Target: methylated-DNA-[protein]-cysteine S-methyltransferase DNA binding domain-containing protein, from the Microgenomates group.

Target sequence: MKLDKVFEIVSKIPKGKVMTYGQIAKILDTNPRLVGFALHRNKDIEKVPCHRVVKSDGHLATGYAHGGIEKQRDKLEQEGILFAGNRIDLQKSLFS

Starting minibinder sequence: NEMYELANNNGMPMSELKRKATEIVRRSPDALESARVLAQAFADDGDEGEEFAKALIAYAKSLQ

The predicted pose of the binder on its target:
Amino acid sequence: MKLDKVFEIVSKIPKGKVMTYGQIAKILDTNPRLVGFALHRNKDIEKVPCHRVVKSDGHLATGYAHGGIEKQRDKLEQEGILFAGNRIDLQKSLFS
Amino acid sequence: NEMYELANNNGMPMSELKRKATEIVRRSPDALESARVLAQAFADDGDEGEEFAKALIAYAKSLQ
Repeated sequence: MKLDKVFEIVSKIPKGKVMTYGQIAKILDTNPRLVGFALHRNKDIEKVPCHRVVKSDGHLATGYAHGGIEKQRDKLEQEGILFAGNRIDLQKSLFS
Repeated sequence: NEMYELANNNGMPMSELKRKATEIVRRSPDALESARVLAQAFADDGDEGEEFAKALIAYAKSLQ
């Protein structure tokens, strides 16, 4: 599966919304692990907002690049995402 | 790419994935970066994946 297909999907996630690794994997008919691998290799976070990709349980991924979980949370909060503790309410924030 | 092939594997048991990931990190010229790549690959593997992601990063730091 080509890594650029992951980036194309992620590039369409609007501010204030998120997708999950599993959701992207299902769209691409592939393994969520390959999605995580692809996003870690993202070289253009302005065009591919990989900070908007989260775990299926609403938590952030420990291995997230680009400054880690704390930076990812800051970006999401600036975009209007609300956390309850360390978890996002996916019913409100999920992009489909 | 050994990490790509591990991430693209659909049929391997989790215990074998963990063993192979640990070995990749141990042999890597940049163990911490390899651990971070693999930790993000295991991101959506439930609680077991999250615990392994943390352990893999800690292991990589111990090699420095």

All structures described here, and every gain, loss or neutral effect, are computational estimates rather than measurements.

## Mutant 1: position 40

Leucine in place of Gln40, in the binder's third helix, is predicted to be strongly deleterious. The glutamine hydrogen-bonds to target Tyr21 and His40 and rests against target Gly36, Gly63 and Tyr64. Leucine's side chain cannot form these bonds, which may explain why no reliable complex emerges. The starting design remains the incumbent, the best so far and the parent of the next mutant.

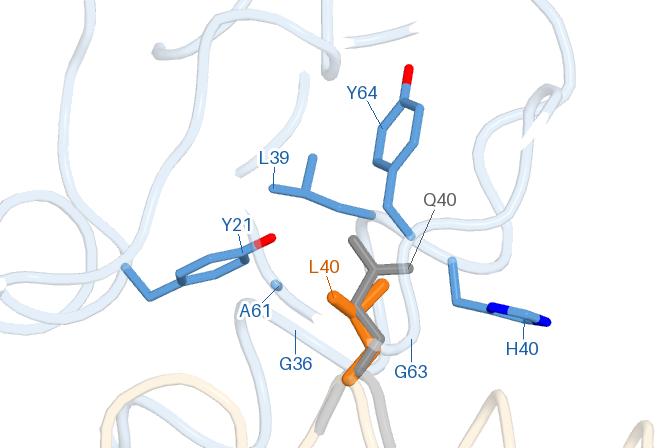
Leucine in place of Gln40 near target Tyr21, Gly36 and His40, with the old side chain gray, the new one orange and target residues blue. Each close-up shows one of several predicted models, with close polar atoms joined by dashes; a bond that most other predictions lack is treated as absent in the text.

## Mutant 2: positions 4 and 44

With arginine in place of Tyr4 and serine in place of Asp44, the binder greatly underperforms in silico. Its first-helix tyrosine lies against target Leu34 and Phe37, while its loop aspartate hydrogen-bonds to target Ser56 and the backbone of target Gly22. The mutant cannot be placed with confidence, and either mutation could be responsible.

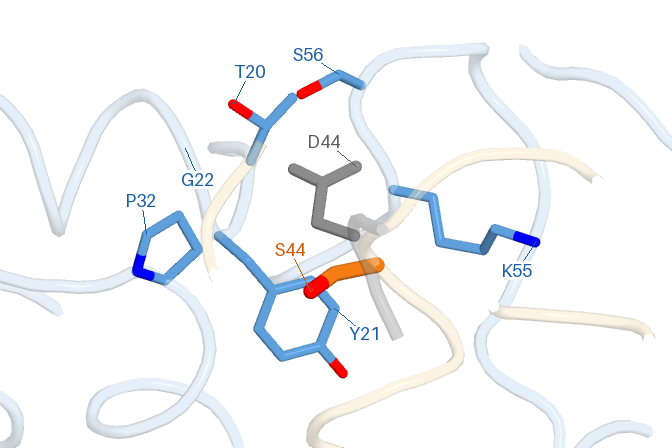
Serine in place of Asp44, overlaid on the incumbent's pose, with target Tyr21, Gly22 and Ser56.

## Mutant 3: position 17

Glutamate in place of Leu17, in the second helix, is predicted to impair binding. The leucine only grazes target Arg33, whereas glutamate forms a salt bridge with it. However, binder Asn10 loses its hydrogen bond to target Asn31, a cost that may outweigh the new charge pair.

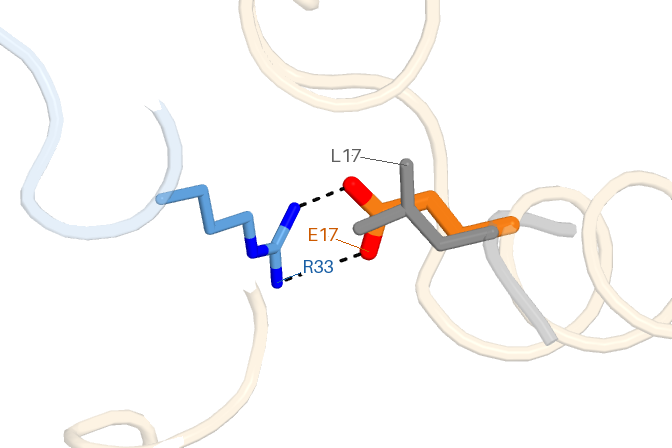
Glutamate in place of Leu17, beside target Arg33.

## Mutant 4: position 7

With glycine in place of Ala7, in the first helix, predicted binding is weaker. The backbone hydrogen bond to target Asn31 survives, but packing against target Arg33 and Phe37 disappears, and binder Ala41 also loses touch with that phenylalanine. The alanine methyl group probably fills useful space.

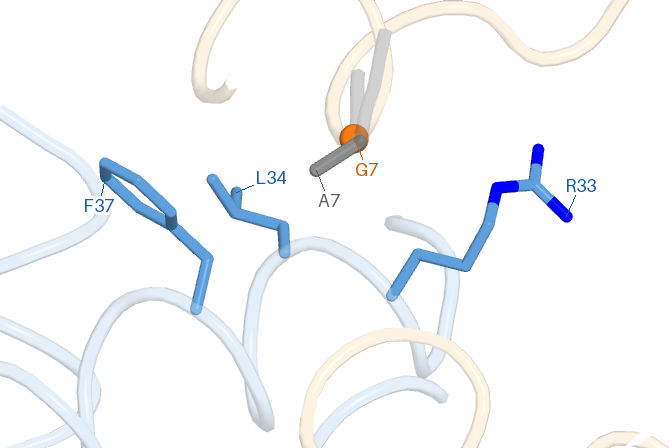
Glycine in place of Ala7, with target Arg33, Leu34 and Phe37.

## Mutant 5: position 40

Glutamate in place of Gln40 outperforms the starting design in silico, and this mutant becomes the incumbent. It retains the hydrogen bonds to target Tyr21 and His40 while losing contact with target Tyr64. No new contact explains the gain, although a carboxylate may accept those bonds more strongly than an amide.

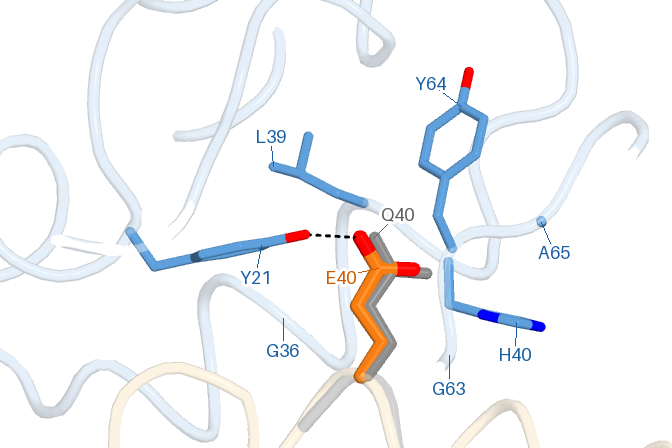
Glutamate in place of Gln40, among target Tyr21, His40, Gly63 and Tyr64.

## Mutant 6: position 50

With phenylalanine in place of Glu50, in the fourth helix, the modelled interface deteriorates sharply. The ring still touches target Lys55 but forfeits the salt bridge to it and a hydrogen bond to target Thr62, suggesting that this site prefers an acidic partner. Binder Met3 and Ala7 also lose contact with target Phe37.

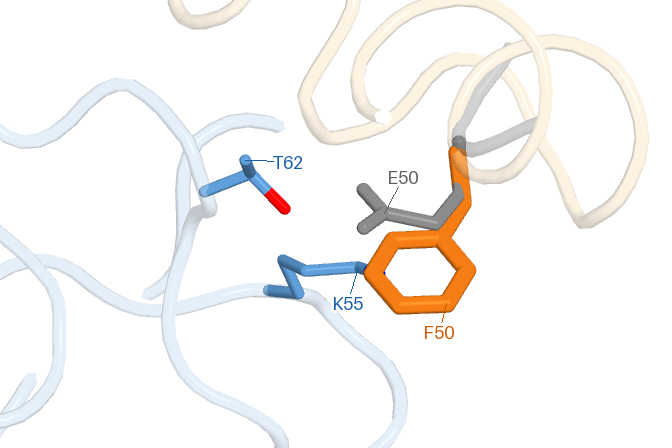
Phenylalanine in place of Glu50, near target Lys55 and Thr62.

## Mutant 7: position 40

Proline in place of Glu40 is predicted to impair binding severely, and no dependable bound arrangement is found. Proline cannot reproduce the glutamate's hydrogen bonds to target Tyr21 and His40, and it may also distort the binder's third helix.

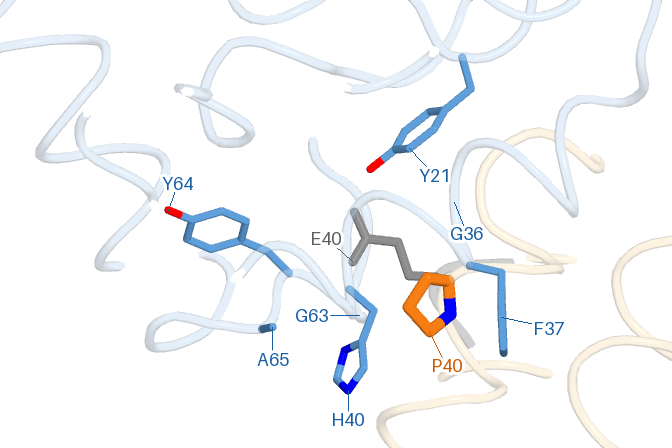
Proline in place of Glu40, with target Tyr21, Gly36 and His40.

## Mutant 8: position 42

Glutamate in place of Phe42, in the third helix, underperforms the incumbent in silico. Both side chains lie against target Arg33, and glutamate adds a salt bridge, but binder Ala7 and Ala41 lose contact with target Phe37. As at binder position 17, pairing with the arginine appears not to repay losses elsewhere.

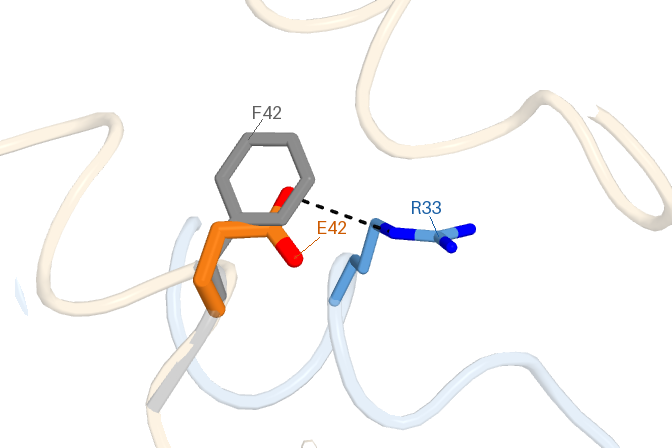
Glutamate in place of Phe42, beside target Arg33.

## Mutant 9: position 4

Valine in place of Tyr4 makes predicted binding much weaker. Tyrosine spans target Leu34 and Phe37, whereas valine reaches only the phenylalanine, which also loses its contacts with binder Ala7 and Ala41. A broad aromatic ring seems better suited to covering this hydrophobic patch.

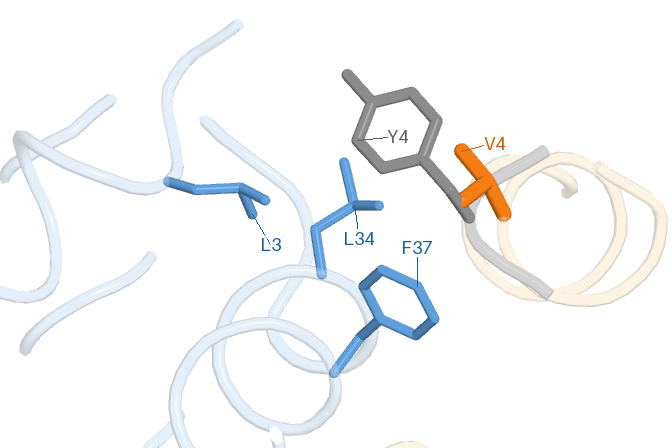
Valine in place of Tyr4, with target Leu3, Leu34 and Phe37.

## Mutant 10: position 7

Leucine in place of Ala7 is predicted to be beneficial and joins Glu40 in the incumbent. It keeps the backbone hydrogen bond to target Asn31 and the contacts with target Arg33 and Phe37, though not Leu34. Elsewhere, binder Ala43 reaches target Ala61, while binder Asn9 and Lys54 lose contacts. The larger aliphatic side chain plausibly fills the available space more completely.

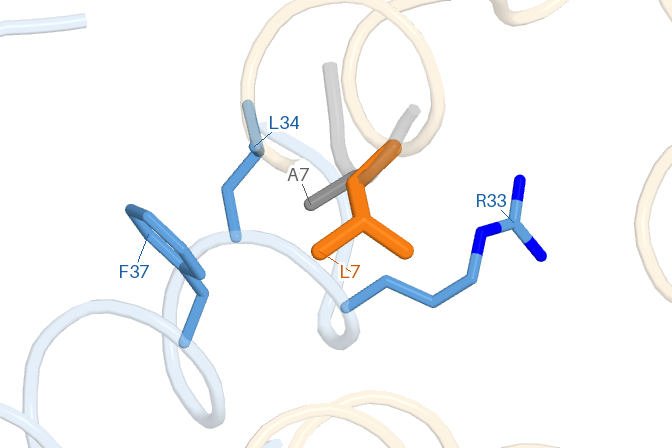
Leucine in place of Ala7, near target Arg33, Leu34 and Phe37.

## Mutant 11: positions 4 and 54

Lysine in place of Tyr4, combined with phenylalanine in place of Lys54, is predicted to be deleterious. The new lysine touches target Phe37 but lacks the tyrosine's contact with target Leu34 and its hydrogen bond to the backbone of target Met1. Binder position 54, in the fourth helix, only brushes target Thr62 either way. Losing the tyrosine is the likelier cause, but the mutations are not tested separately.

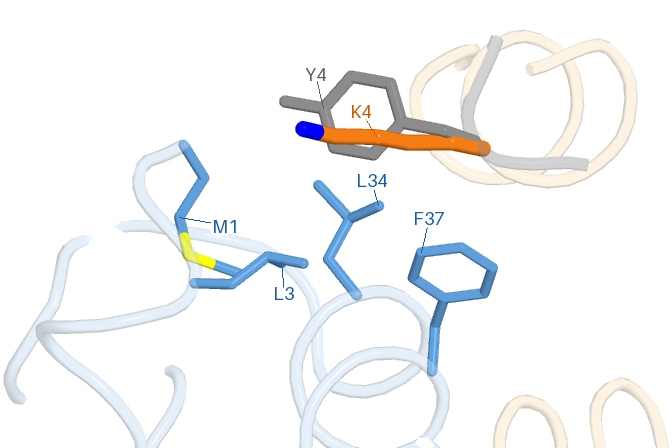
Lysine in place of Tyr4, with target Met1, Leu34 and Phe37.

## Mutant 12: position 33

Glutamine in place of Glu33, in the binder's third helix, is predicted to be roughly neutral and is not retained. A hydrogen bond to target His40 gives way to marginal contact, suggesting that this particular bond contributes little.

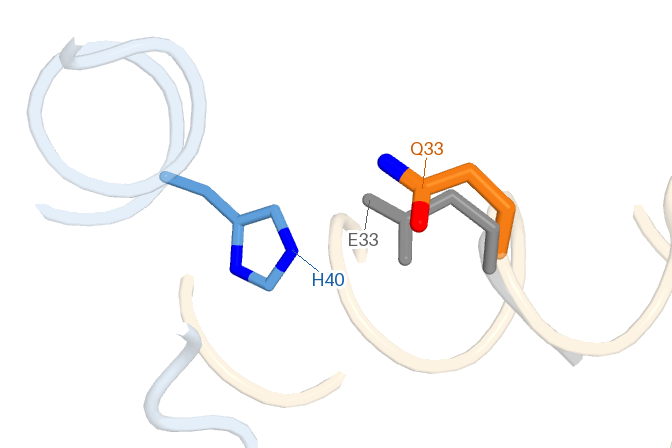
Glutamine in place of Glu33, beside target His40.

## Mutant 13: positions 8 and 43

With arginine in place of Asn8 and isoleucine in place of Ala43, the modelled interface deteriorates greatly. Binder position 8, in the first helix, still touches target Leu34. The loop isoleucine gains contact with target Lys55, while neighbouring binder Asp44 loses its packing against target Tyr21, Lys55 and Ser56. Crowding of the aspartate is plausible, although an effect of the arginine cannot be excluded.

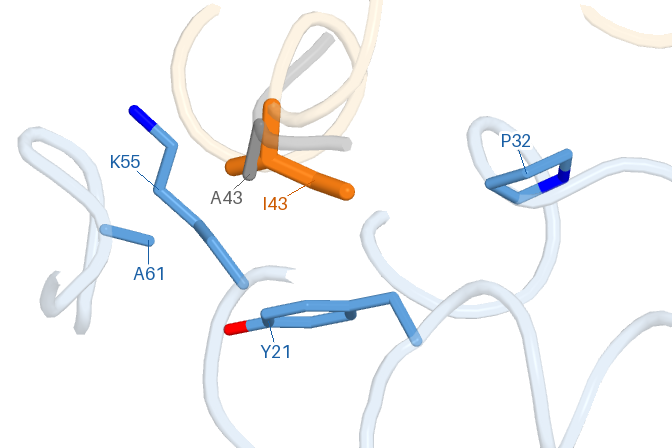
Isoleucine in place of Ala43, among target Tyr21, Pro32, Lys55 and Ala61.

## Mutant 14: positions 37 and 45

Asparagine in place of Val37 and serine in place of Asp45 are together predicted to improve binding, and both enter the incumbent. In the third helix, the asparagine keeps contact with target His40 but not target Phe37. In the loop, serine gives up a salt bridge to target Arg33, which gains a backbone hydrogen bond with binder Leu7. That exchange may suit the arginine, but neither mutation can be credited alone.

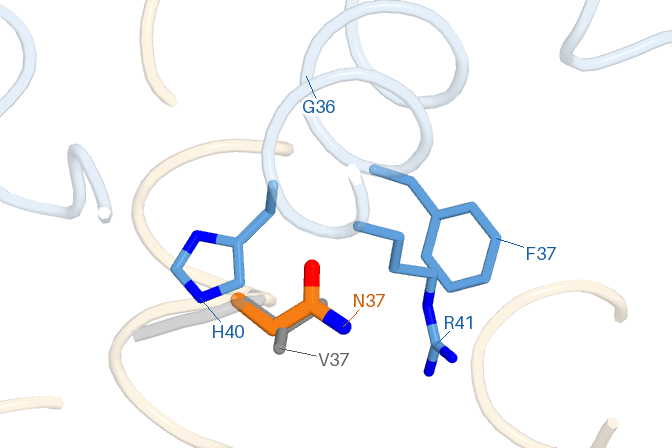
Asparagine in place of Val37, near target Phe37, His40 and Arg41.

## Mutant 15: position 40

Methionine in place of Glu40 underperforms by a wide margin in silico. It adds contacts with target Ala61 and Tyr64 but loses the hydrogen bonds to target Tyr21 and His40. Together with the leucine and proline results, this suggests that nonpolar contact cannot replace hydrogen bonding here.

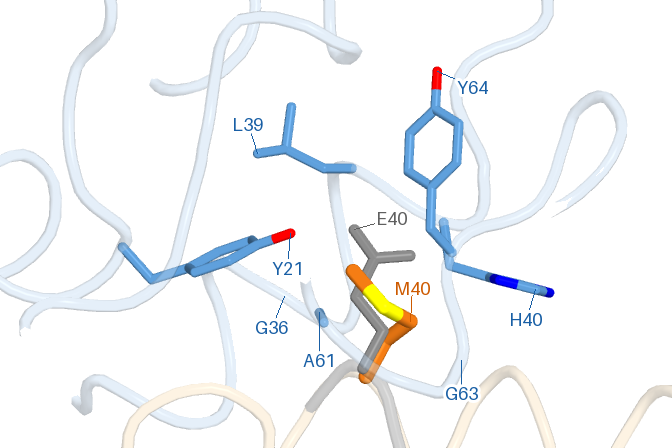
Methionine in place of Glu40, with target Tyr21, His40, Ala61 and Tyr64.

## Mutant 16: position 45

With glycine in place of Ser45, predicted binding is far weaker. Serine only skims target Arg33 and glycine makes no persistent contact, so direct interactions hardly explain the effect. Glycine may loosen the loop, consistent with binder Asp44 losing contact with target Lys55.

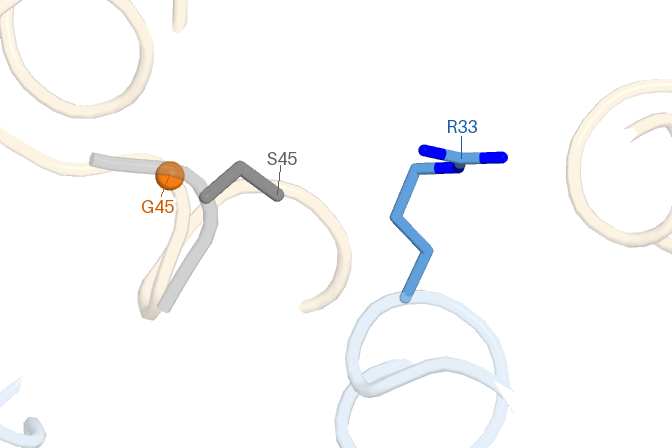
Glycine in place of Ser45, beside target Arg33.

## Mutant 17: position 7

Tyrosine in place of Leu7 is predicted to be highly deleterious, leaving no trustworthy model of the complex. Leucine fits against target Arg33 and Phe37 and makes backbone hydrogen bonds with target Asn31 and Arg33. The site appears to reward size from glycine through alanine to leucine, but tyrosine may be too bulky.

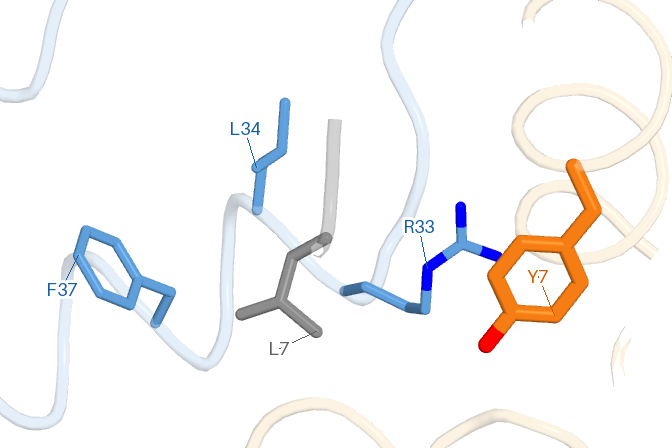
Tyrosine in place of Leu7, overlaid on the incumbent's pose, with target Arg33, Leu34 and Phe37.

## Mutant 18: positions 42 and 57

Glutamine in place of Phe42, together with tyrosine in place of Ile57, is predicted to impair binding greatly. Glutamine stays against target Arg33 and adds a hydrogen bond to its backbone, while the fourth-helix tyrosine loses the isoleucine's contact with target Thr62. Either mutation might also disturb the binder's own packing, and their effects cannot be separated.

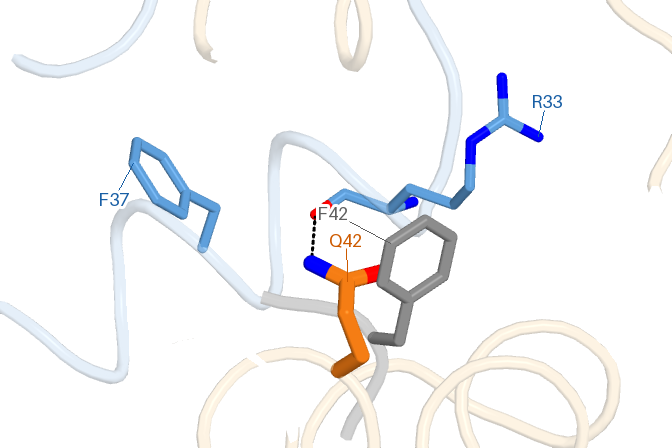
Glutamine in place of Phe42, with the earlier binder overlaid on the new pose, near target Arg33 and Phe37.

## Final design and predicted preferences

The overall best is mutant 14, which carries Leu7, Asn37, Glu40 and Ser45. It far outperforms the starting design in silico, and its interface is modelled with confidence.

Final sequence: NEMYELLNNNGMPMSELKRKATEIVRRSPDALESARNLAEAFADSGDEGEEFAKALIAYAKSLQ

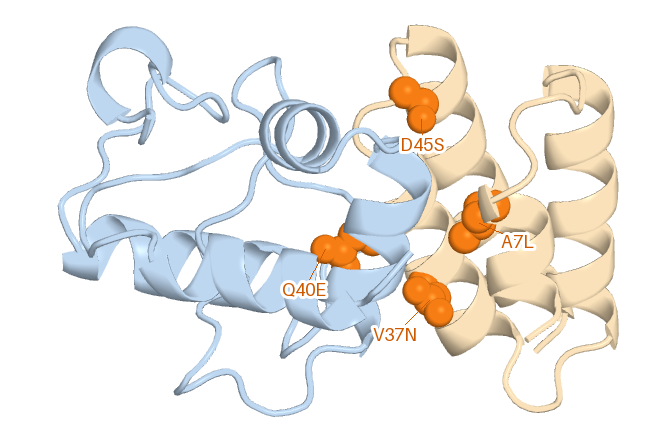
The final complex, with the target pale blue, the binder pale orange and side chains that differ from the start shown as orange spheres.

The predictions favor a hydrogen-bond acceptor at binder position 40, with glutamate preferred over glutamine, to engage target Tyr21 and His40. Around target Leu34 and Phe37, they favor tyrosine at binder position 4 and a medium-sized aliphatic residue such as leucine at position 7. An acidic residue at binder position 50 suits target Lys55, and phenylalanine at position 42 suits target Arg33. Paired mutations give less direct support for a small residue at binder position 43, aspartate at 44, and asparagine at 37 together with serine at 45. Binder position 33 tolerates either glutamate or glutamine.

The predictions disfavor nonpolar residues at binder position 40, loss of the ring at 4, tyrosine at 7, phenylalanine at 50, and glycine at 7 or 45. They also disfavor adding glutamate at binder position 17 or 42 to pair with target Arg33, which seems better served by nonpolar packing and backbone hydrogen bonds.